# Antibody changes against a YciI family protein

The target is a YciI family protein from Steroidobacter, possibly a single domain of it: MHMHKIGRRVLFRLSFAGAAAFLMRPFAAHSAEQAPPKASLYLAMYRPGPAWIEGQPTASQPLREHGRYILQLHLQGKLRLAGGFPEDGGAAVFEAESDAIAQSIIAADPAVTTGLMECTLRRWNVQDWDAIARRVK

The starting antibody Fv, numbered sequentially along each chain, is: VH: QVQLVQSGAEVKKPGASVKVSCKASGYTFTKHLMHWVRQAPGQGLEWMGYIYPKVGITEYNQKFKDRVTMTRDTSTSTVYMELSSLRSEDTAVYYCARLLDLESGFDYWGQGTLVTVSS VL: DVVMTQSPLSLPVTLGQPASISCRSSQSLEDSDGDAYLHWFQQRPGQSPRRLIYKVSKRASGVPDRFSGSGSGTDFTLKISRVEAEDVGVYYCSQATQEPYTFGGGTKVEIK

The two are predicted to dock like this:
């Protein structure tokens, strides 16, 4: 689902409302006064990998499972935006609780596990330029 | 020259499985998707799915997803399509077809394999 | 699924006369750049399909220039300017804009 400028590759939205068990767990009392760590934002930059079909645009690549994986991140509320670049590759911005969790999310991406794409991952601080602009005075 | 040579005709009973092979030659087998398309007698063409031979990635038409399995053997440049739980409606000629790319479509087709499902 | 509708179902033609085959899709086949992945295939009696026209209007290698394709959006046309005996067969349009890839029902061209 990475190709947003070339027709749709996945017509069917799958619901992954799996049997998630809700568990109530106590946490350590001496840290109860502090909020849990907030999720950070991560920029994932994708480019063709060793299994990429040479000379073919992203729309021709067998990236359906990657598209479903990104959709799953969206359905979990973790994805802020994602899209393909005109020639090849793309990017995703998503939330994770830590660098380790973010790295695990990328390592499990079918695009990465199959070698169709390679991904670099960086934590980043997205600025609110509307808020900055409103403070000018 | 590109050639796609398929296995011979098969006769099956309902409930059985069939596995059709498609041997590719004349091009780099691992650089292109291989698709399967079927044609029931007197009917049009129906896309079943594809396999990417380099890594074995598959994508199936949802209609067949629970019954179709596509595999390949890169050492023999051969793809396979297996359809299980056969019904009489699965009687068709099954084609492998190479996708050059989306812009150019299916540029080479196998000769077809007739699968007949009868009680 | 994108439904591809061809007309006519059967097309008897006189040798040397033109033929025209219509293909309509249930939704636009154009991507955001205006490209439509609409293809035409010819299937002669007893043979596999053969690529004829790709990406609406481009002739495949070895296809005579009497074959031409046109159209946009949801409406596409294959034309044969002068039908020859070897043009007998069934013609299919197909779309590859989105999965599942789908085909029209076919148009049988016969010499009358």

All structures and effects here come from computer predictions, and none has been confirmed by experiment.

## 1. Heavy L100P and D101G, light S32Q and D33E

What happens when these four CDR-H3 and CDR-L1 changes arrive together?

Result: Predicted affinity rises, and this candidate becomes the parent sequence. Heavy L100's backbone hydrogen bond and heavy D101's packing, both with target Q56, fade to glancing contacts. However, the pose shifts and heavy L102 gains a backbone hydrogen bond to target S60. Light E33 now grazes target P86, while light 32 still lacks steady contact. Proline and glycine may reshape CDR-H3, but no single change can be credited.

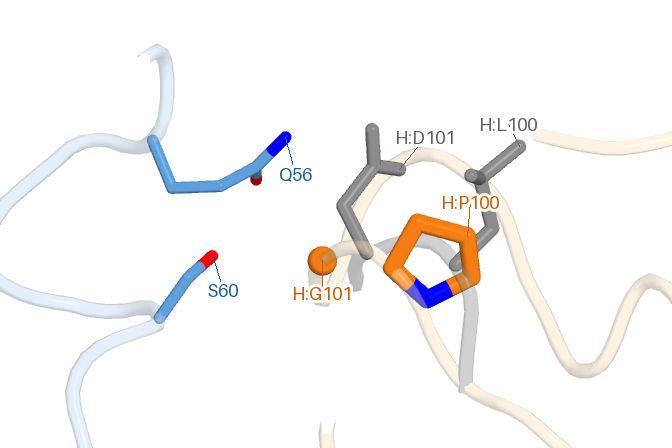
Heavy D101G and L100P near target Q56 and S60, with old side chains gray, new ones orange and target residues blue. Throughout, dashed lines are the polar contacts of just the one model drawn; only those that persist from model to model count as bonds in the text.

## 2. Heavy K54V

Can valine replace this CDR-H2 lysine?

Result: The change is predicted to destabilize the complex, so lysine stays. Heavy K54 hydrogen-bonds to the backbone of target P50 and packs against target A51. Valine, short and without a side-chain donor, only brushes A51 in a shifted pose, suggesting that this target loop rewards reach and polarity.

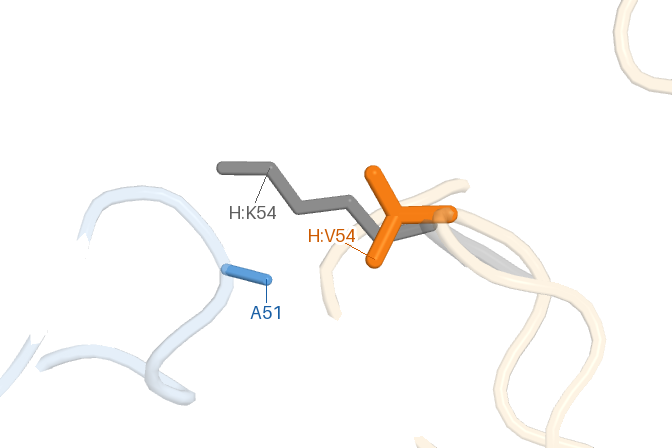
Heavy K54V near target A51, with the old binder laid onto the new pose.

## 3. Heavy G101F

What does an aromatic ring do at this CDR-H3 position?

Result: It brings a large predicted loss, and glycine stays. Heavy G101 only skims target Q56 and S60, yet with phenylalanine the complex cannot be modelled confidently. The ring may lack room, or the loop may need glycine's flexibility.

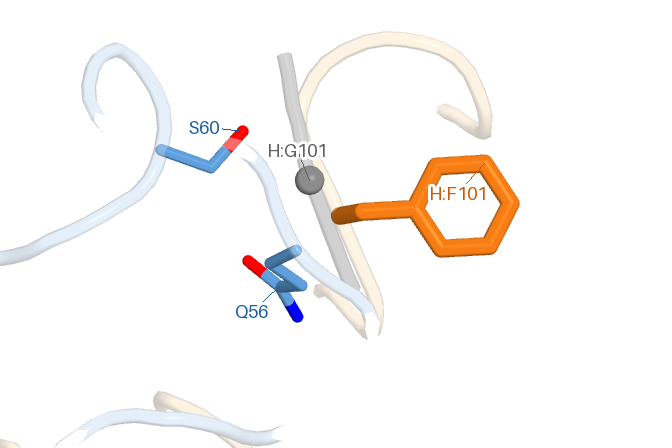
Heavy G101F beside target Q56 and S60.

## 4. Light Y101W

Does a larger ring in CDR-L3 matter?

Result: Predicted affinity is essentially unchanged, and the parent sequence stands. The pose moves, but neither ring touches the target steadily.

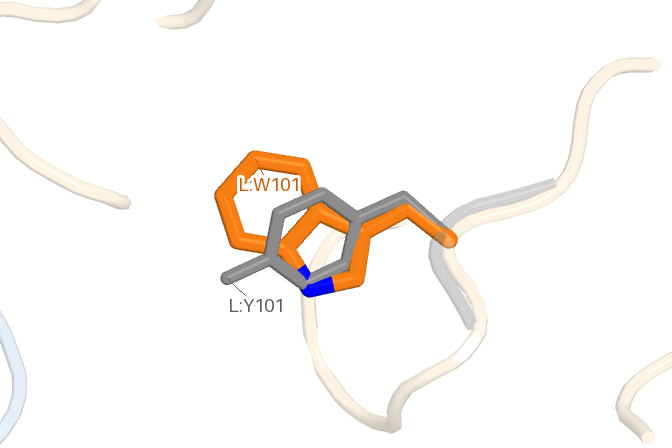
Light Y101W, with the old binder laid onto the new pose and no target residue close enough to draw.

## 5. Heavy Y52W

How does the same swap fare in CDR-H2?

Result: Predicted affinity falls sharply, and tyrosine is kept. Heavy Y52 hydrogen-bonds to the backbone of target A51 and packs against target A51, I53, P62 and L116. Tryptophan yields no reliable pose, probably because this site suits tyrosine's particular shape and hydroxyl.

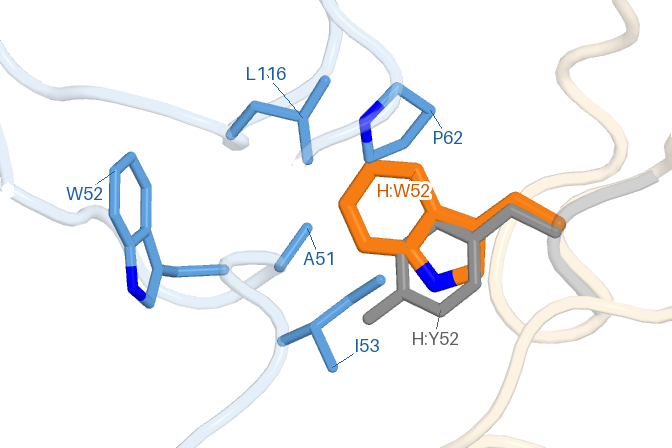
Heavy Y52W laid onto the earlier pose, with target A51, W52, I53, P62 and L116.

## 6. Heavy I57L

Are two isomers interchangeable in CDR-H2?

Result: Leucine gives a predicted loss and is dropped. Heavy I57 rests against target P62, T114 and L116, whereas leucine keeps only T114. Moving the branch one carbon outward apparently spoils the fit to this largely nonpolar patch.

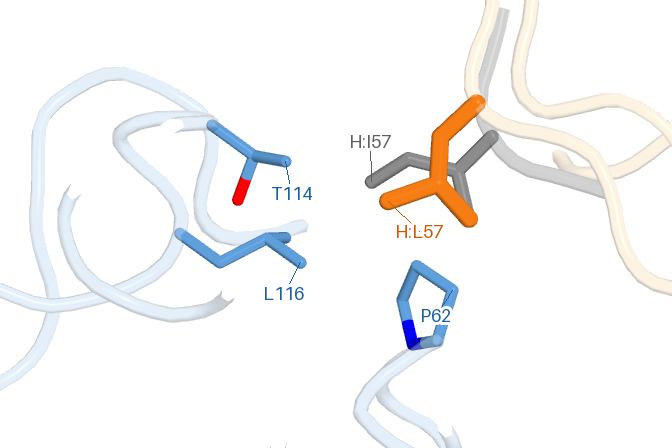
Heavy I57L with target P62, T114 and L116.

## 7. Heavy L33F, I57V, G101M and L102M

What follows from placing different hydrophobic side chains across all three heavy CDRs?

Result: The set is predicted to destabilize the complex severely and is discarded. In the parent sequence, heavy L33 packs against target I53 and P62, and heavy L102 against target A59 and S60. The candidate disturbs both, along with heavy I57's patch and the glycine at heavy 101. With no trustworthy pose, the blame cannot be divided.

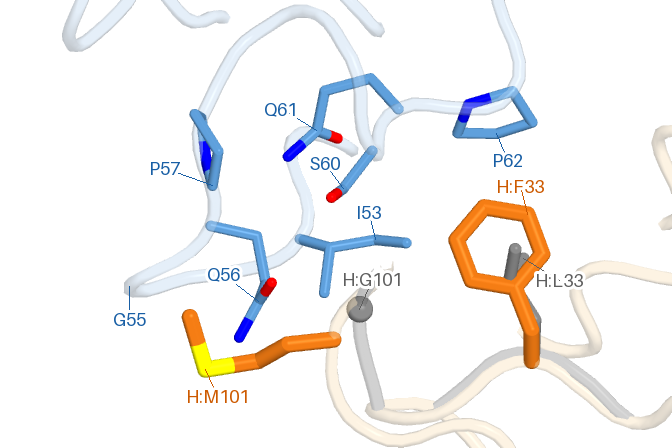
Heavy L33F and G101M laid onto the earlier pose, with target I53, G55, Q56, P57, S60, Q61 and P62.

## 8. Heavy Y50N

Can a small amide stand in for this CDR-H2 ring?

Result: Predicted affinity falls, so tyrosine remains. Heavy Y50 lies against target P62, a favorable ring-on-proline pairing, while asparagine makes no steady contact. As the pose shifts, heavy L33 also loses P62. Heavy E59 picks up P62 and escapes the like-charged target E65, but gives up its salt bridge to target R68. The ring seems to help position its neighbors.

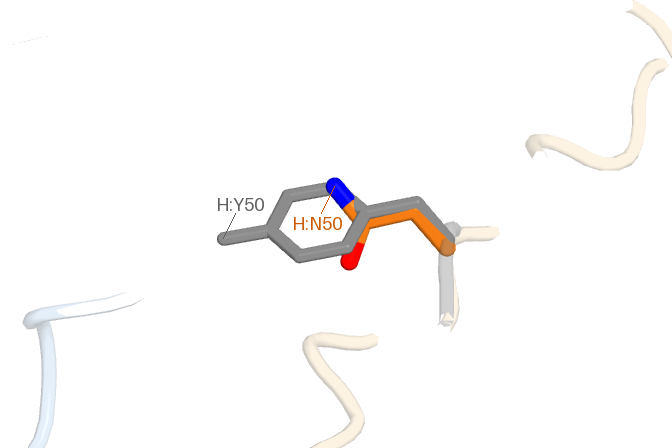
Heavy Y50N, with the old binder laid onto the new pose and no target residue within drawing range.

## 9. Heavy L33W

What does tryptophan do in place of this CDR-H1 leucine?

Result: The predicted loss is large, and leucine stays. Its packing against target I53 and P62 gives way to an uncertain pose. Tryptophan is probably too bulky here, as phenylalanine may have been in candidate 7.

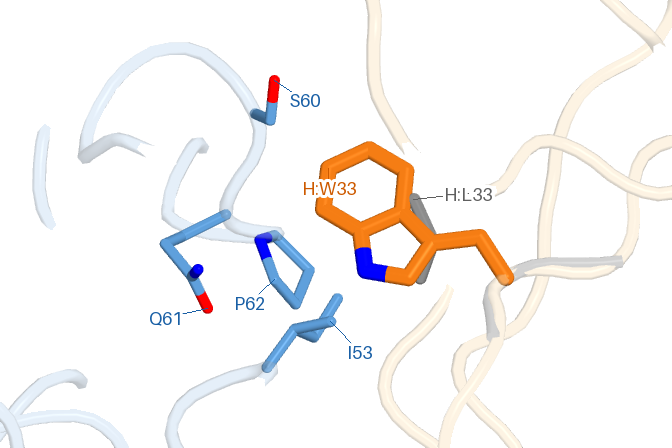
Heavy L33W laid onto the earlier pose, with target I53, S60, Q61 and P62.

## 10. Heavy K31L, Y50W, Y52N and P100G

How does the complex respond to changes in charge, rings and backbone at once?

Result: Predicted affinity drops steeply, and none is kept. The candidate removes the charge behind heavy K31's salt bridge to target E54, replaces both tyrosines touching target P62, and loosens CDR-H3 near target Q56. No dependable pose emerges, and any of these could contribute.

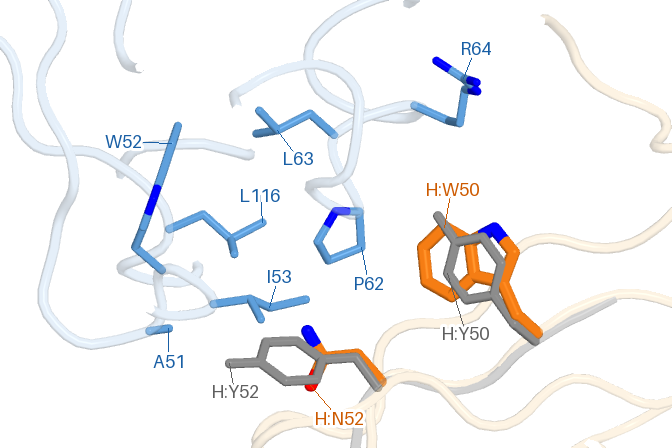
Heavy Y52N and Y50W laid onto the earlier pose, with target A51, W52, I53, P62, L63, R64 and L116.

## 11. Heavy Y50P, Y52S, P100Y and G101H

What if rings leave CDR-H2 and appear in CDR-H3?

Result: This is predicted to destabilize the complex greatly, so the parent sequence holds. Both aromatic contacts with target P62 are removed, and bulk arrives where heavy P100 and G101 only graze target Q56. The pose is too uncertain to separate these effects.

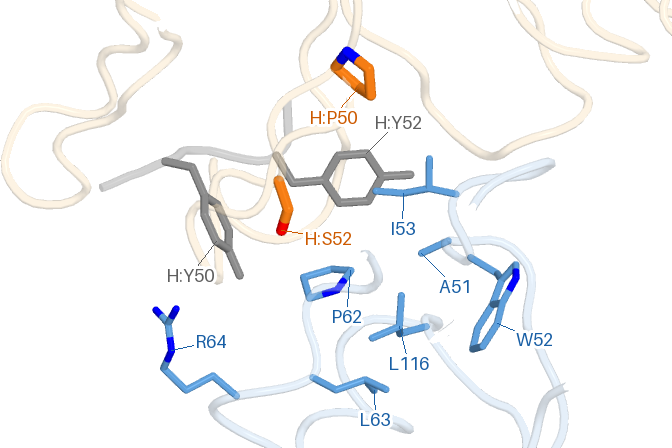
Heavy Y52S and Y50P with target A51, W52, I53, P62, L63, R64 and L116.

## 12. Light A96L

What does a larger aliphatic side chain do in CDR-L3?

Result: It gives a predicted gain and joins the parent sequence. The pose shifts, but neither the parent's alanine nor the new leucine touches the target steadily, so contacts do not explain the gain.

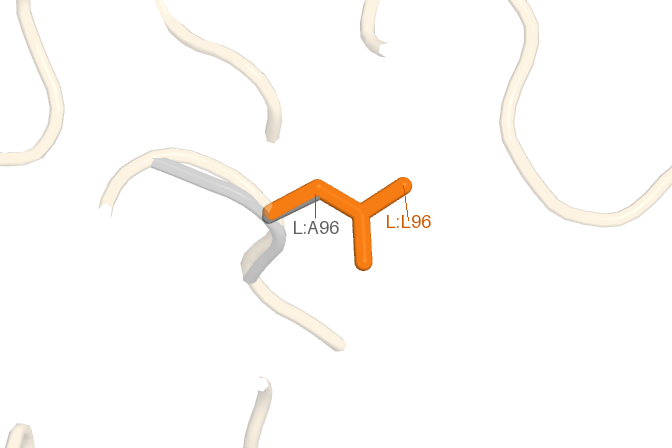
Light A96L, with the old binder laid onto the new pose and no target residue near enough to show.

## 13. Heavy Y52T

Is a hydroxyl without the ring enough?

Result: Threonine brings a heavy predicted loss and is not adopted. Tyrosine bonds to target A51's backbone and packs against target A51, I53 and P62, whereas threonine leaves the pose unresolved. Together with tryptophan's outcome, this suggests that both the ring's shape and the hydroxyl's placement matter.

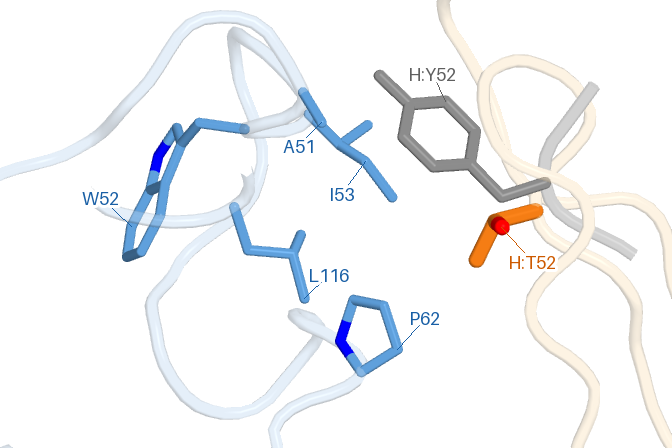
Heavy Y52T with target A51, W52, I53, P62 and L116.

## 14. Heavy S104E

How does a longer, acidic side chain fare in CDR-H3?

Result: The change is predicted to stabilize the complex and enters the parent sequence. Serine has no steady target contact, while glutamate hydrogen-bonds to target Q56 in a shifted pose. Its carboxylate plausibly supplies an acceptor with the necessary reach.

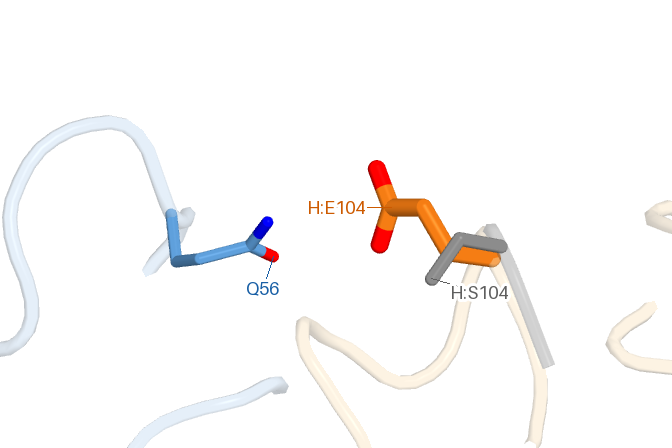
Heavy S104E with target Q56.

## 15. Light E30L

Does removing a CDR-L1 charge matter?

Result: Predicted affinity stays about level, and glutamate is retained. Although the pose shifts, neither side chain has a lasting target contact.

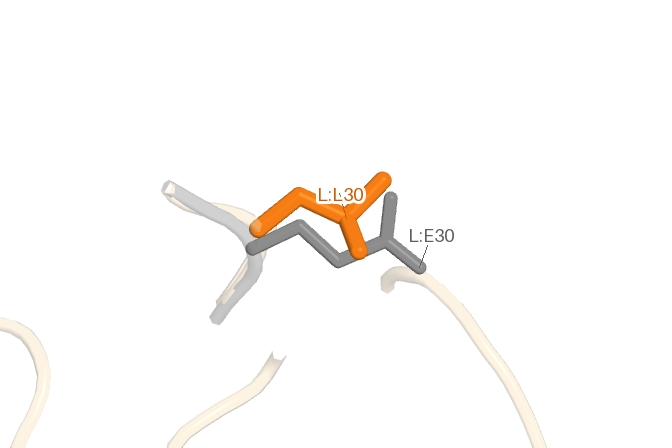
Light E30L, with no target residue close enough to draw.

## 16. Heavy E104R

What happens when this CDR-H3 charge is reversed?

Result: Predicted affinity falls sharply, so glutamate stays. The hydrogen bond to target Q56 disappears, the pose moves, and light E33 loses its packing against target P86. Arginine is long, but its side chain donates hydrogen bonds, suggesting that length helps here only with an acceptor at the tip.

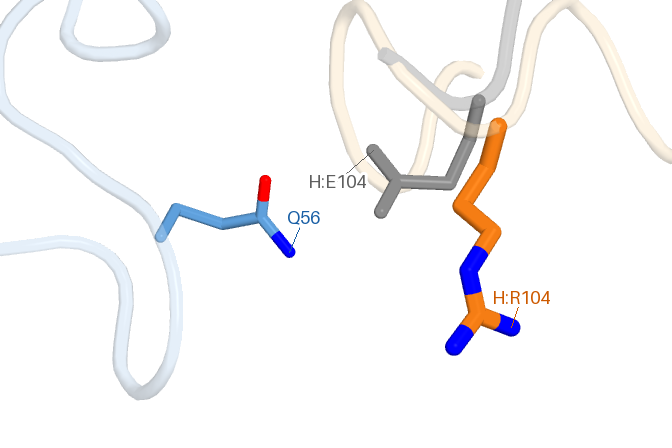
Heavy E104R with target Q56.

## What this target wants

The best design is candidate 14, carrying heavy L100P, D101G and S104E with light S32Q, D33E and A96L. It has a confidently modelled interface and a large predicted gain over the start.

Its sequence is: VH: QVQLVQSGAEVKKPGASVKVSCKASGYTFTKHLMHWVRQAPGQGLEWMGYIYPKVGITEYNQKFKDRVTMTRDTSTSTVYMELSSLRSEDTAVYYCARLPGLEEGFDYWGQGTLVTVSS VL: DVVMTQSPLSLPVTLGQPASISCRSSQSLEDQEGDAYLHWFQQRPGQSPRRLIYKVSKRASGVPDRFSGSGSGTDFTLKISRVEAEDVGVYYCSQLTQEPYTFGGGTKVEIK

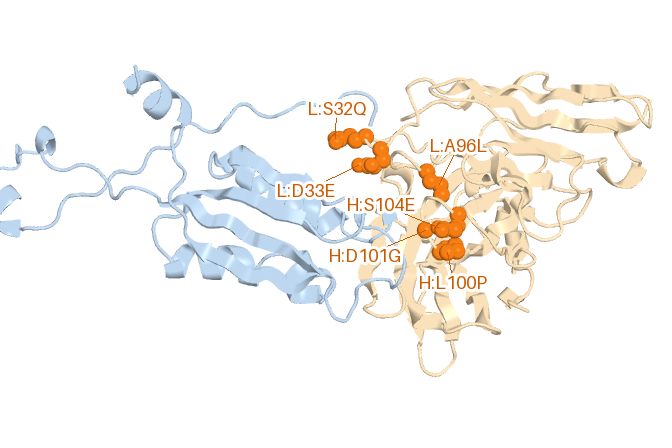
The whole final complex, with target pale blue, binder pale orange and side chains that differ from the start as orange spheres.

The predictions favor closely fitted packing around target P62 and nearby I53, T114 and L116: leucine at heavy 33, isoleucine at heavy 57, and tyrosines at heavy 50 and 52. They also favor donors at heavy Y52 and K54 for the target's backbone at A51 and P50, and an acceptor at heavy E104 for target Q56.

In the final model, the backbones of heavy P100 and L102 bond to target Q56 and S60, and light E33 packs against target P86. Heavy E59 and light E99 form salt bridges to target R68 and R64, respectively, though neither acid is tested by a change. Light L96 is favored without a clear explanation.

The predictions disfavor bulky rings at heavy 33 or 101, larger or smaller replacements for heavy Y52, asparagine at heavy 50, valine at heavy 54, leucine at heavy 57 and arginine at heavy 104.